The starting design is a 125-residue nanobody (VHH) modelled against a glutaredoxin domain-containing protein from an Elusimicrobiota bacterium. All structures and binding outcomes here are computed, not measured.

Target sequence: MVKKVKVYALSTCGWCRKTTEWLKKNNIRAEVIYTDRIEDPAEKEKLSAEARAKAGRLTFPTVVICDASDECVITGYDPAEMERKLLK

Starting binder sequence: QVQLVESGGGSVQAGGSLRLSCAASGKTYNLHVMGWFRQAPGKEREGVAALDLYDLRPYYADSVKGRFTVSLDNAKNTVYLQMNSLKPEDTALYYCAATKYITTEPLRPEEYDYWGQGTQVTVSA

The two are predicted to dock like this:
Amino acid sequence: MVKKVKVYALSTCGWCRKTTEWLKKNNIRAEVIYTDRIEDPAEKEKLSAEARAKAGRLTFPTVVICDASDECVITGYDPAEMERKLLK
Amino acid sequence: QVQLVESGGGSVQAGGSLRLSCAASGKTYNLHVMGWFRQAPGKEREGVAALDLYDLRPYYADSVKGRFTVSLDNAKNTVYLQMNSLKPEDTALYYCAATKYITTEPLRPEEYDYWGQGTQVTVSA
């Protein structure tokens, strides 16, 4: 029932901002991780590696949607795919 | 894991001021919003003020606008609530809260994952 949404992002990235604004506008409960704001190098590498593993490459934004045991990954700003996965 | 510790509560006469502090520790890098809530005896917990930590936009309940100010320290580990022109109606247990999620309703307690233990504010007539 509960979808979990995580966004790997850079705070200086315009497409990341468009993605988080779309999620906000549509009342999607999402965790946003700004990897460029993480000061601890080990934690930064851990979370960057998670994003890379999900998307197949390190790219931002990377949106991970978990629904029960299913997982969907959206790379880049893609409101049509987000709508299909989150609003339907 | 995030821990929140409030401080700065106390007793003051009406018209006075207090400044509350909330220190966040642990994995604070993914906190998106921090907020202040209060609960008086026999009442539901209500949102007082909140701060979006990314764009620094503050939010206030109508009952405190113009009197309370929420702010963040330079290290972004401590959020303050400056309470001016205090009234007896402001008497409550004040809680700090934080969430890692984006929200358009940051004064709703249901939006928050982490809670402090609270600090008492008592305003006498």

Numbering runs sequentially along each chain and follows no antibody scheme. In the binder's CDR1, Y29 rests against target I38, E43 and L47 and hydrogen bonds to E43, which also forms a salt bridge with binder K27. Binder N30 hydrogen bonds to target E31, and binder H32 lies against target Y34. From CDR2, D52 pairs with target K24, while Y54 meets target S11 and Y34.

CDR3 spans a target strand, a helix and the loop between them. Binder K100 pairs with target E31, and binder Y101 lies along target R29, A30 and E31. Binder I102 nestles against target L23, K24 and A30, with a backbone hydrogen bond to A30. Binder E111 and D113 form salt bridges with target R29.

Each trial mutates the best design so far, called the reference, and is compared with it.

## Trial 1: K100R+E105R

Introduced into the binder, K100R+E105R improves the predicted affinity. In CDR3, K100 forms a salt bridge with target E31, whereas R100 only brushes target A30, E31 and V32. Binder position 105 has no lasting contact before or after. The contacts do not explain the gain, and neither mutation can be credited alone. Both enter the reference.

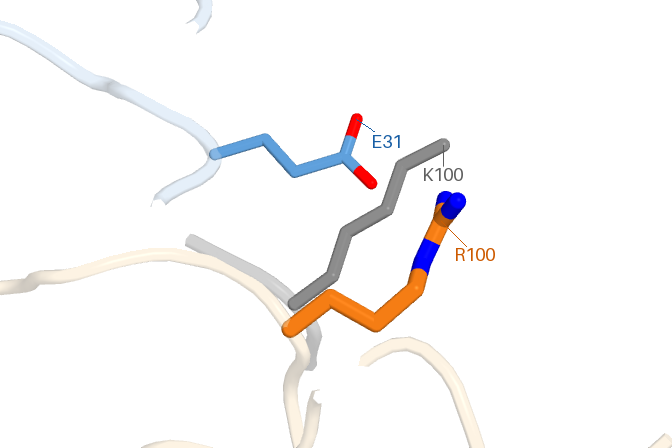
K100R beside target E31, with the old side chain in gray, the new one in orange and the target in blue. Only one of the repeated predictions is pictured each time, with dashes for its possible hydrogen bonds; the text follows the consensus of the predictions, so the two can differ.

## Trial 2: Y29H+R100P+T104V

Applied to this binder, Y29H+R100P+T104V is predicted to be severely detrimental to binding. In the reference, binder Y29 lies against target I38, E43 and L47, and binder T104 touches target K24 and hydrogen bonds to target N27. The variant cannot be placed reliably, so its contacts are unknown. Histidine is smaller than tyrosine, proline constrains the backbone and valine lacks threonine's hydroxyl, and any of these could matter. The reference stays.

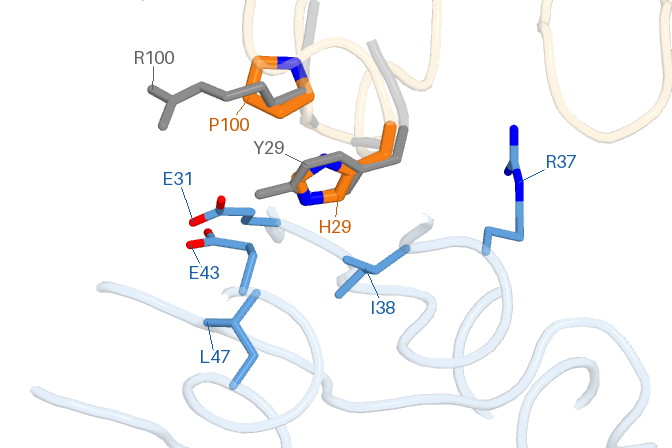
Y29H and R100P with target E31, R37, I38, E43 and L47.

## Trial 3: R100Y+T104D

In the modelled complex, R100Y+T104D is an affinity-reducing change. Binder Y100 grazes target A30, E31 and V32 much as arginine does. Binder D104 still touches target K24 but loses the hydrogen bond to target N27, while binder N30 gains contact with target I33. The lost bond may contribute, as may the removal of positive charge near target E31. Neither mutation is kept.

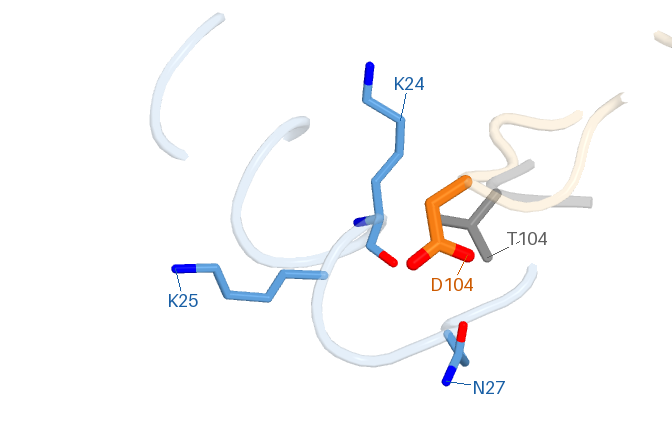
T104D beside target K24, K25 and N27.

## Trial 4: Y29E+T99K+Y101W

Y29E+T99K+Y101W leaves the binder's predicted hold on the target far looser, and no trustworthy pose emerges. Glutamate replaces a well-seated ring with a negative charge near target E43. In CDR3, lysine adds positive charge where T99 skims target R29, and tryptophan enlarges the side chain along target R29, A30 and E31. Repulsion and crowding are both plausible but cannot be separated. The reference is unchanged.

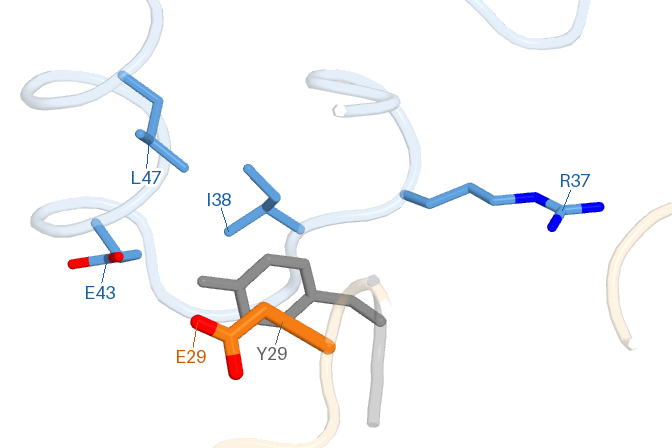
Y29E with target R37, I38, E43 and L47.

## Trial 5: Y101L

Benchmarked against the reference, Y101L ranks lower for predicted binding. Leucine lies against target R29, A30 and E31 just as tyrosine does, but the salt bridge from binder D113 to target R29 disappears. A mutation can thus keep its own partners while disturbing a contact elsewhere, which may account for the decline. The variant is set aside.

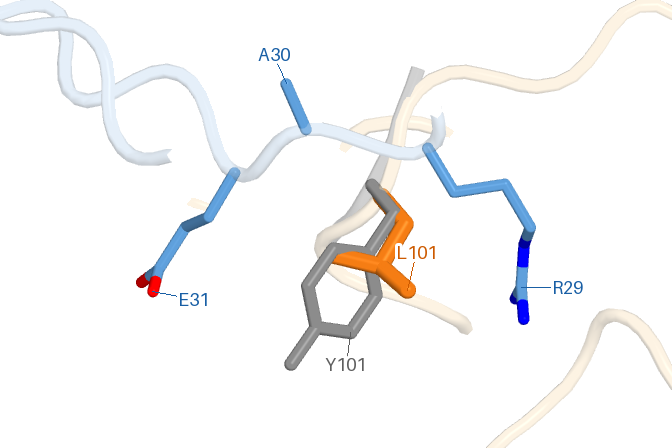
Y101L along target R29, A30 and E31.

## Trial 6: H32N+Y101L+P106A

With H32N+Y101L+P106A, the design is predicted to bind better. Binder H32 leans on target V32 and Y34, whereas N32 hydrogen bonds to the backbone of target V32. Binder L101 covers target R29 and A30 but not E31, and binder position 106 makes no steady contact either way. Binder R100 gains contact with target E31 and binder I102 with target T20, though binder D113 again loses its salt bridge.

Since Y101L alone is unfavorable, the gain probably depends on H32N, P106A or the combination. All three mutations join the reference.

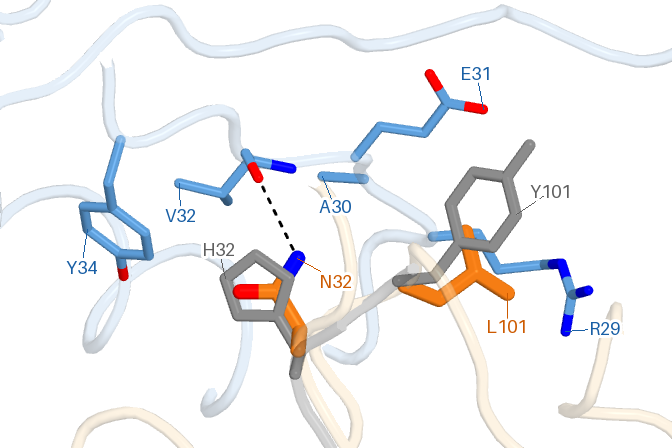
Y101L and H32N with target R29, A30, E31, V32 and Y34.

## Trial 7: T103R

Introducing T103R compromises the computed affinity. Neither threonine nor arginine keeps up a contact with the target from this CDR3 position, yet the binder settles into a different pose. Direct contacts offer no explanation, although a long, charged side chain next to binder I102 might alter the loop's shape. The reference keeps T103.

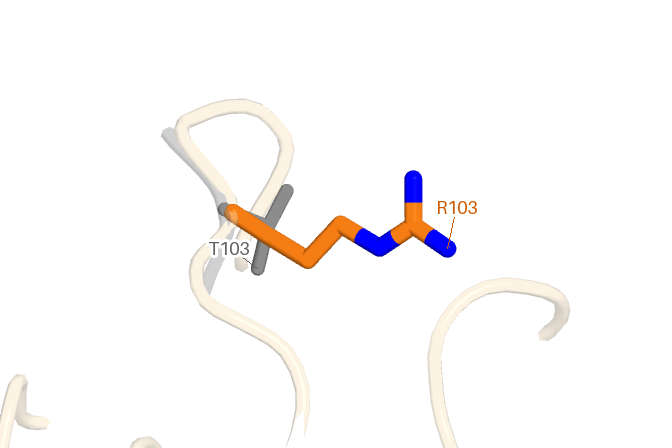
T103R with the old binder laid onto the new pose and no target residue close enough to draw.

## Trial 8: Y29L+I102Y

Y29L+I102Y is predicted to be highly detrimental to binding the target. In the reference, binder Y29 lies against target I33, I38, E43 and L47, and binder I102 fits among target T20, L23, K24, A30 and V32. The variant has no dependable placement. Leucine cannot supply the hydrogen bond to target E43, and tyrosine may be too bulky for isoleucine's largely nonpolar niche. Both mutations are dropped.

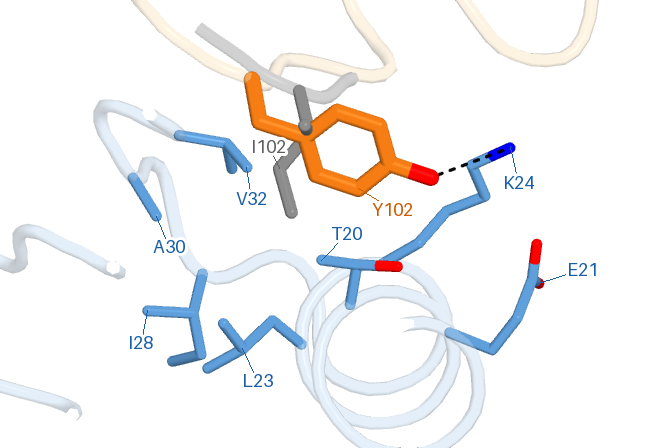
I102Y among target T20, L23, K24, A30 and V32.

## Trial 9: L53M+D55S+I102Y

For the modelled complex, L53M+D55S+I102Y is a strongly affinity-reducing change. In the reference's CDR2, L53 only grazes target R37, while D55 forms a salt bridge with target K24. Serine removes that charge, and tyrosine again replaces the closely surrounded I102 of the binder. The new pose is too uncertain to read. Its recurrence makes I102Y a suspect, though it is not tested alone. The reference stands.

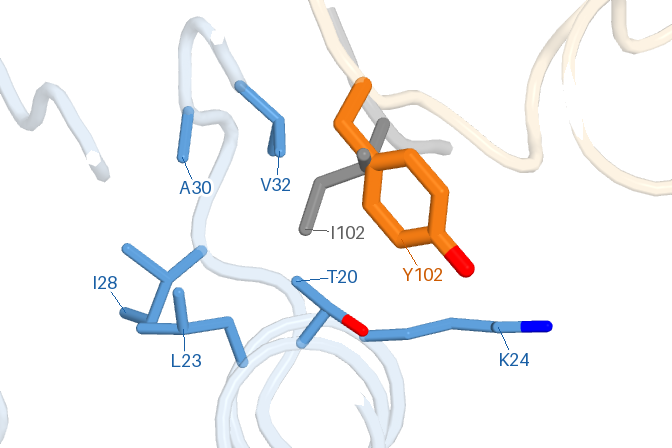
I102Y with target T20, L23, K24, I28, A30 and V32.

## Trial 10: N32F+E110T

N32F+E110T leaves the expected grip on the target much looser than that of the reference. Binder N32 hydrogen bonds to the backbone of target V32, while binder E110, in CDR3, just reaches target R29. With no reliable structure for the variant, one inference is that a large ring without hydrogen-bonding groups suits this strand poorly. Losing negative charge near target R29 could also contribute. Neither mutation is retained.

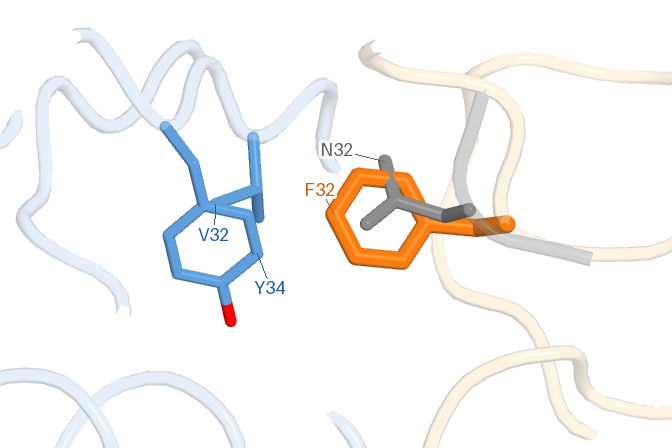
N32F beside target V32 and Y34.

## Trial 11: R100N+T103S

Set against the reference, R100N+T103S ranks lower for computed binding. Binder R100 lies against target E31 and forms a salt bridge with it, while the shorter, neutral N100 only skims that region. Binder position 103 still has no steady contact. Binder K27 loses its salt bridge to target E43, and binder I102 parts from target T20. New contacts, from binder L101 to target E31 and from the backbone of binder E111 to target R29, apparently do not compensate. The reference stays.

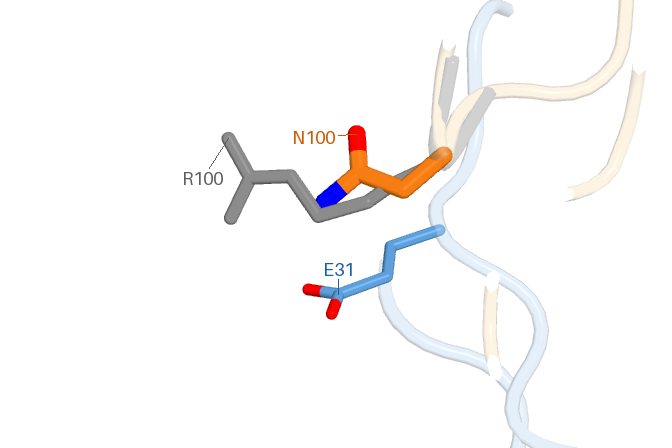
R100N beside target E31.

## Trial 12: D55W+E111Y

The D55W+E111Y variant is predicted to bind far worse. Binder D55 pairs with target K24, and binder E111 with target R29. Each mutation trades a carboxylate for a bulky, uncharged ring, and no credible pose results. These basic target residues seem to prefer acidic partners, although added bulk could matter as much as lost charge. Both acids remain in the reference.

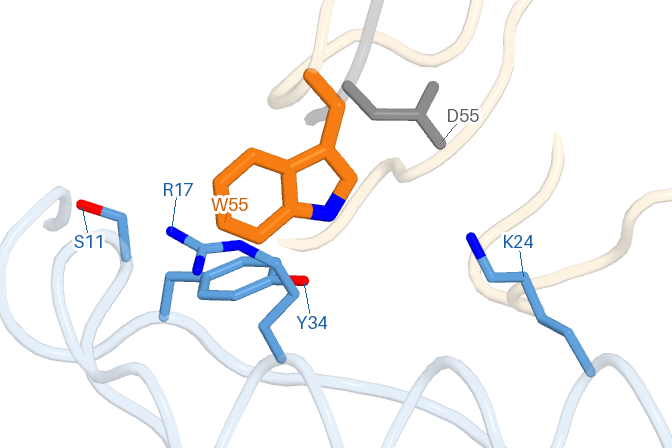
D55W with target S11, R17, K24 and Y34.

## Trial 13: Y29E+I102M

Introduced together, Y29E+I102M severely compromises the predicted affinity. The binder adopts a different pose. Its E29 leaves the patch around target I38 and E43 and only brushes the ends of the target chain. Binder M102 touches target N27 and R29, giving up isoleucine's niche and the backbone hydrogen bond to target A30. Either mutation could drive the shift, and neither is kept.

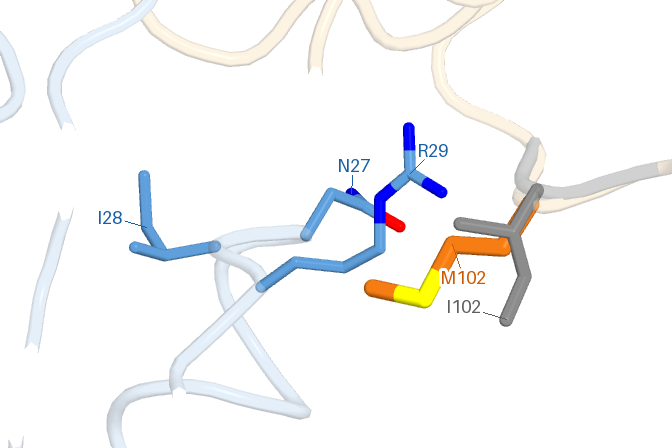
I102M near target N27, I28 and R29, with the old binder laid onto the new pose.

## Trial 14: L101I

Applied to this binder, L101I is predicted to be about neutral for binding. Isoleucine keeps leucine's contacts with target R29 and A30 and also reaches target E31. The two side chains are alike in size and hydrophobicity, which may be why the exchange matters little. An added contact need not bring a gain, and the reference keeps L101.

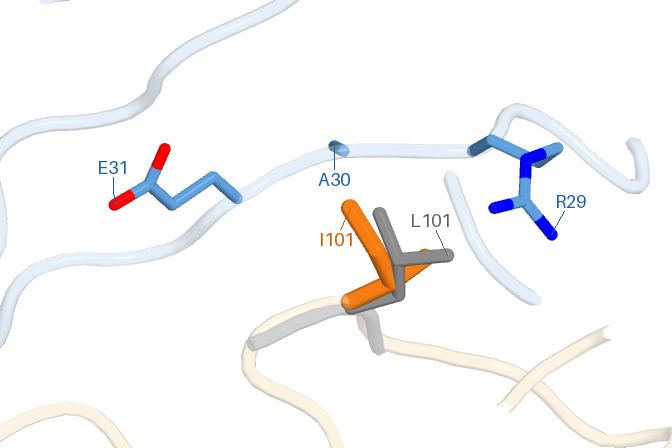
L101I along target R29, A30 and E31.

## Trial 15: Y29S

In the computed complex, Y29S is a sharply affinity-reducing change. Serine still touches target I38 and hydrogen bonds to the backbone of target R37, but tyrosine's contacts with target I33, E43 and L47 are gone. Binder L101 also shifts from target R29 toward E31. This trial isolates binder position 29 and suggests that a hydroxyl alone is not enough: the ring appears to cover a nonpolar patch while carrying its hydroxyl to target E43. The tyrosine stays.

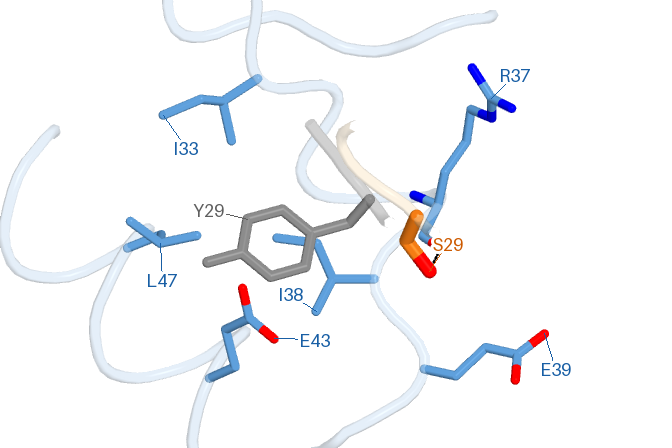
Y29S with target I33, R37, I38, E43 and L47.

## Trial 16: N30R

N30R leaves the binder's predicted hold on the target tighter. In the reference, this CDR1 asparagine makes only glancing contact with target V32 and I33. Arginine is long enough to form a salt bridge with target E31, which seems to outweigh its closeness to the positive charge of target K6. N30R is carried into the reference.

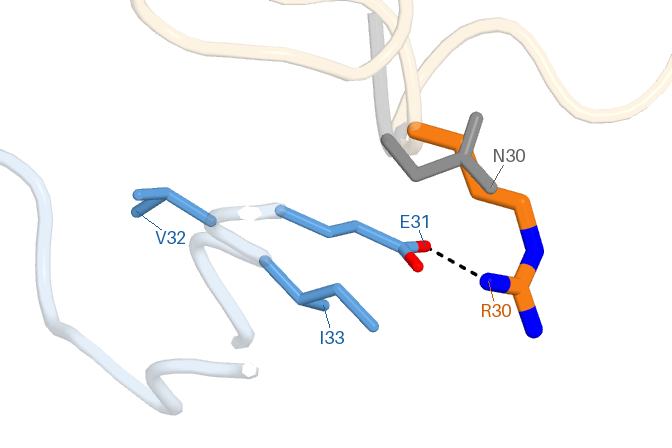
N30R beside target E31, V32 and I33.

## Trial 17: N32H

Compared with the reference, N32H ranks lower for predicted binding. Restoring the starting histidine exchanges the hydrogen bond to the backbone of target V32 for contact with target Y34. This supports a role for H32N in trial 6 and agrees with trial 10: a small amide appears to suit this strand better than a ring. The reference keeps N32.

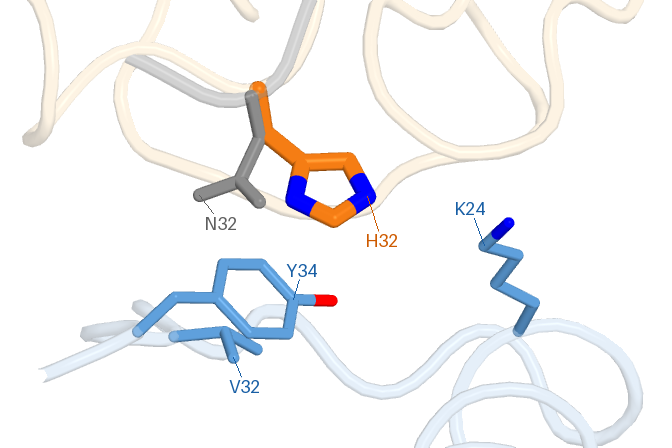
N32H with target K24, V32 and Y34.

## The resulting design

The best design is that of trial 16, carrying N30R+H32N+K100R+Y101L+E105R+P106A. It is predicted to bind far better than the start, and its interface is modelled with confidence.

Final binder sequence: QVQLVESGGGSVQAGGSLRLSCAASGKTYRLNVMGWFRQAPGKEREGVAALDLYDLRPYYADSVKGRFTVSLDNAKNTVYLQMNSLKPEDTALYYCAATRLITTRALRPEEYDYWGQGTQVTVSA

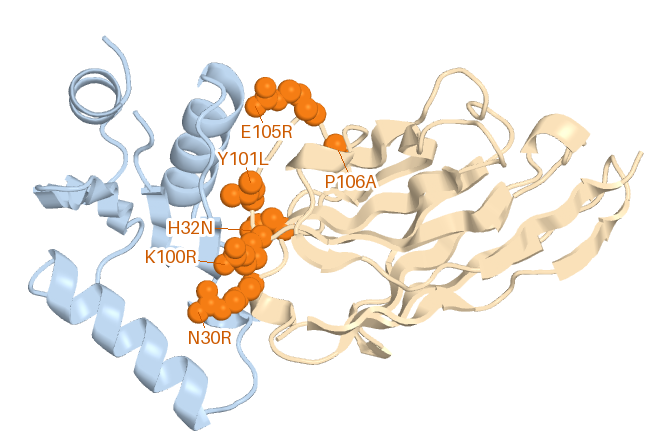
The whole final complex, with the target in pale blue, the binder in pale orange and side chains that differ from the start as orange spheres.

## What this target wants

The predictions favor a binder anchored by Y29 and I102. Binder position 29 suits a tyrosine that covers target I33 and I38 and hydrogen bonds to target E43. Binder position 102 suits a branched nonpolar side chain between the target's helix and strand. Every variant altering either position fares far worse, though only position 29 is tested alone.

Along the target strand, the predictions favor asparagine at binder position 32, bonding to the backbone of target V32, and arginine at binder position 30, pairing with target E31. Binder position 101 takes leucine or isoleucine about equally, although replacing its tyrosine with leucine is unfavorable alone. With less certainty, since the mutations come in groups, the predictions favor binder R100 near target E31, and acids at binder positions 55 and 111 facing target K24 and R29. The separate worth of E105R and P106A is unknown.

On the binder, the predictions argue against a small or acidic residue at position 29, rings at 32 or 102, and bulky neutral replacements for those acids. They also disfavor arginine at 103, where a side chain with no steady target contact can still change the pose.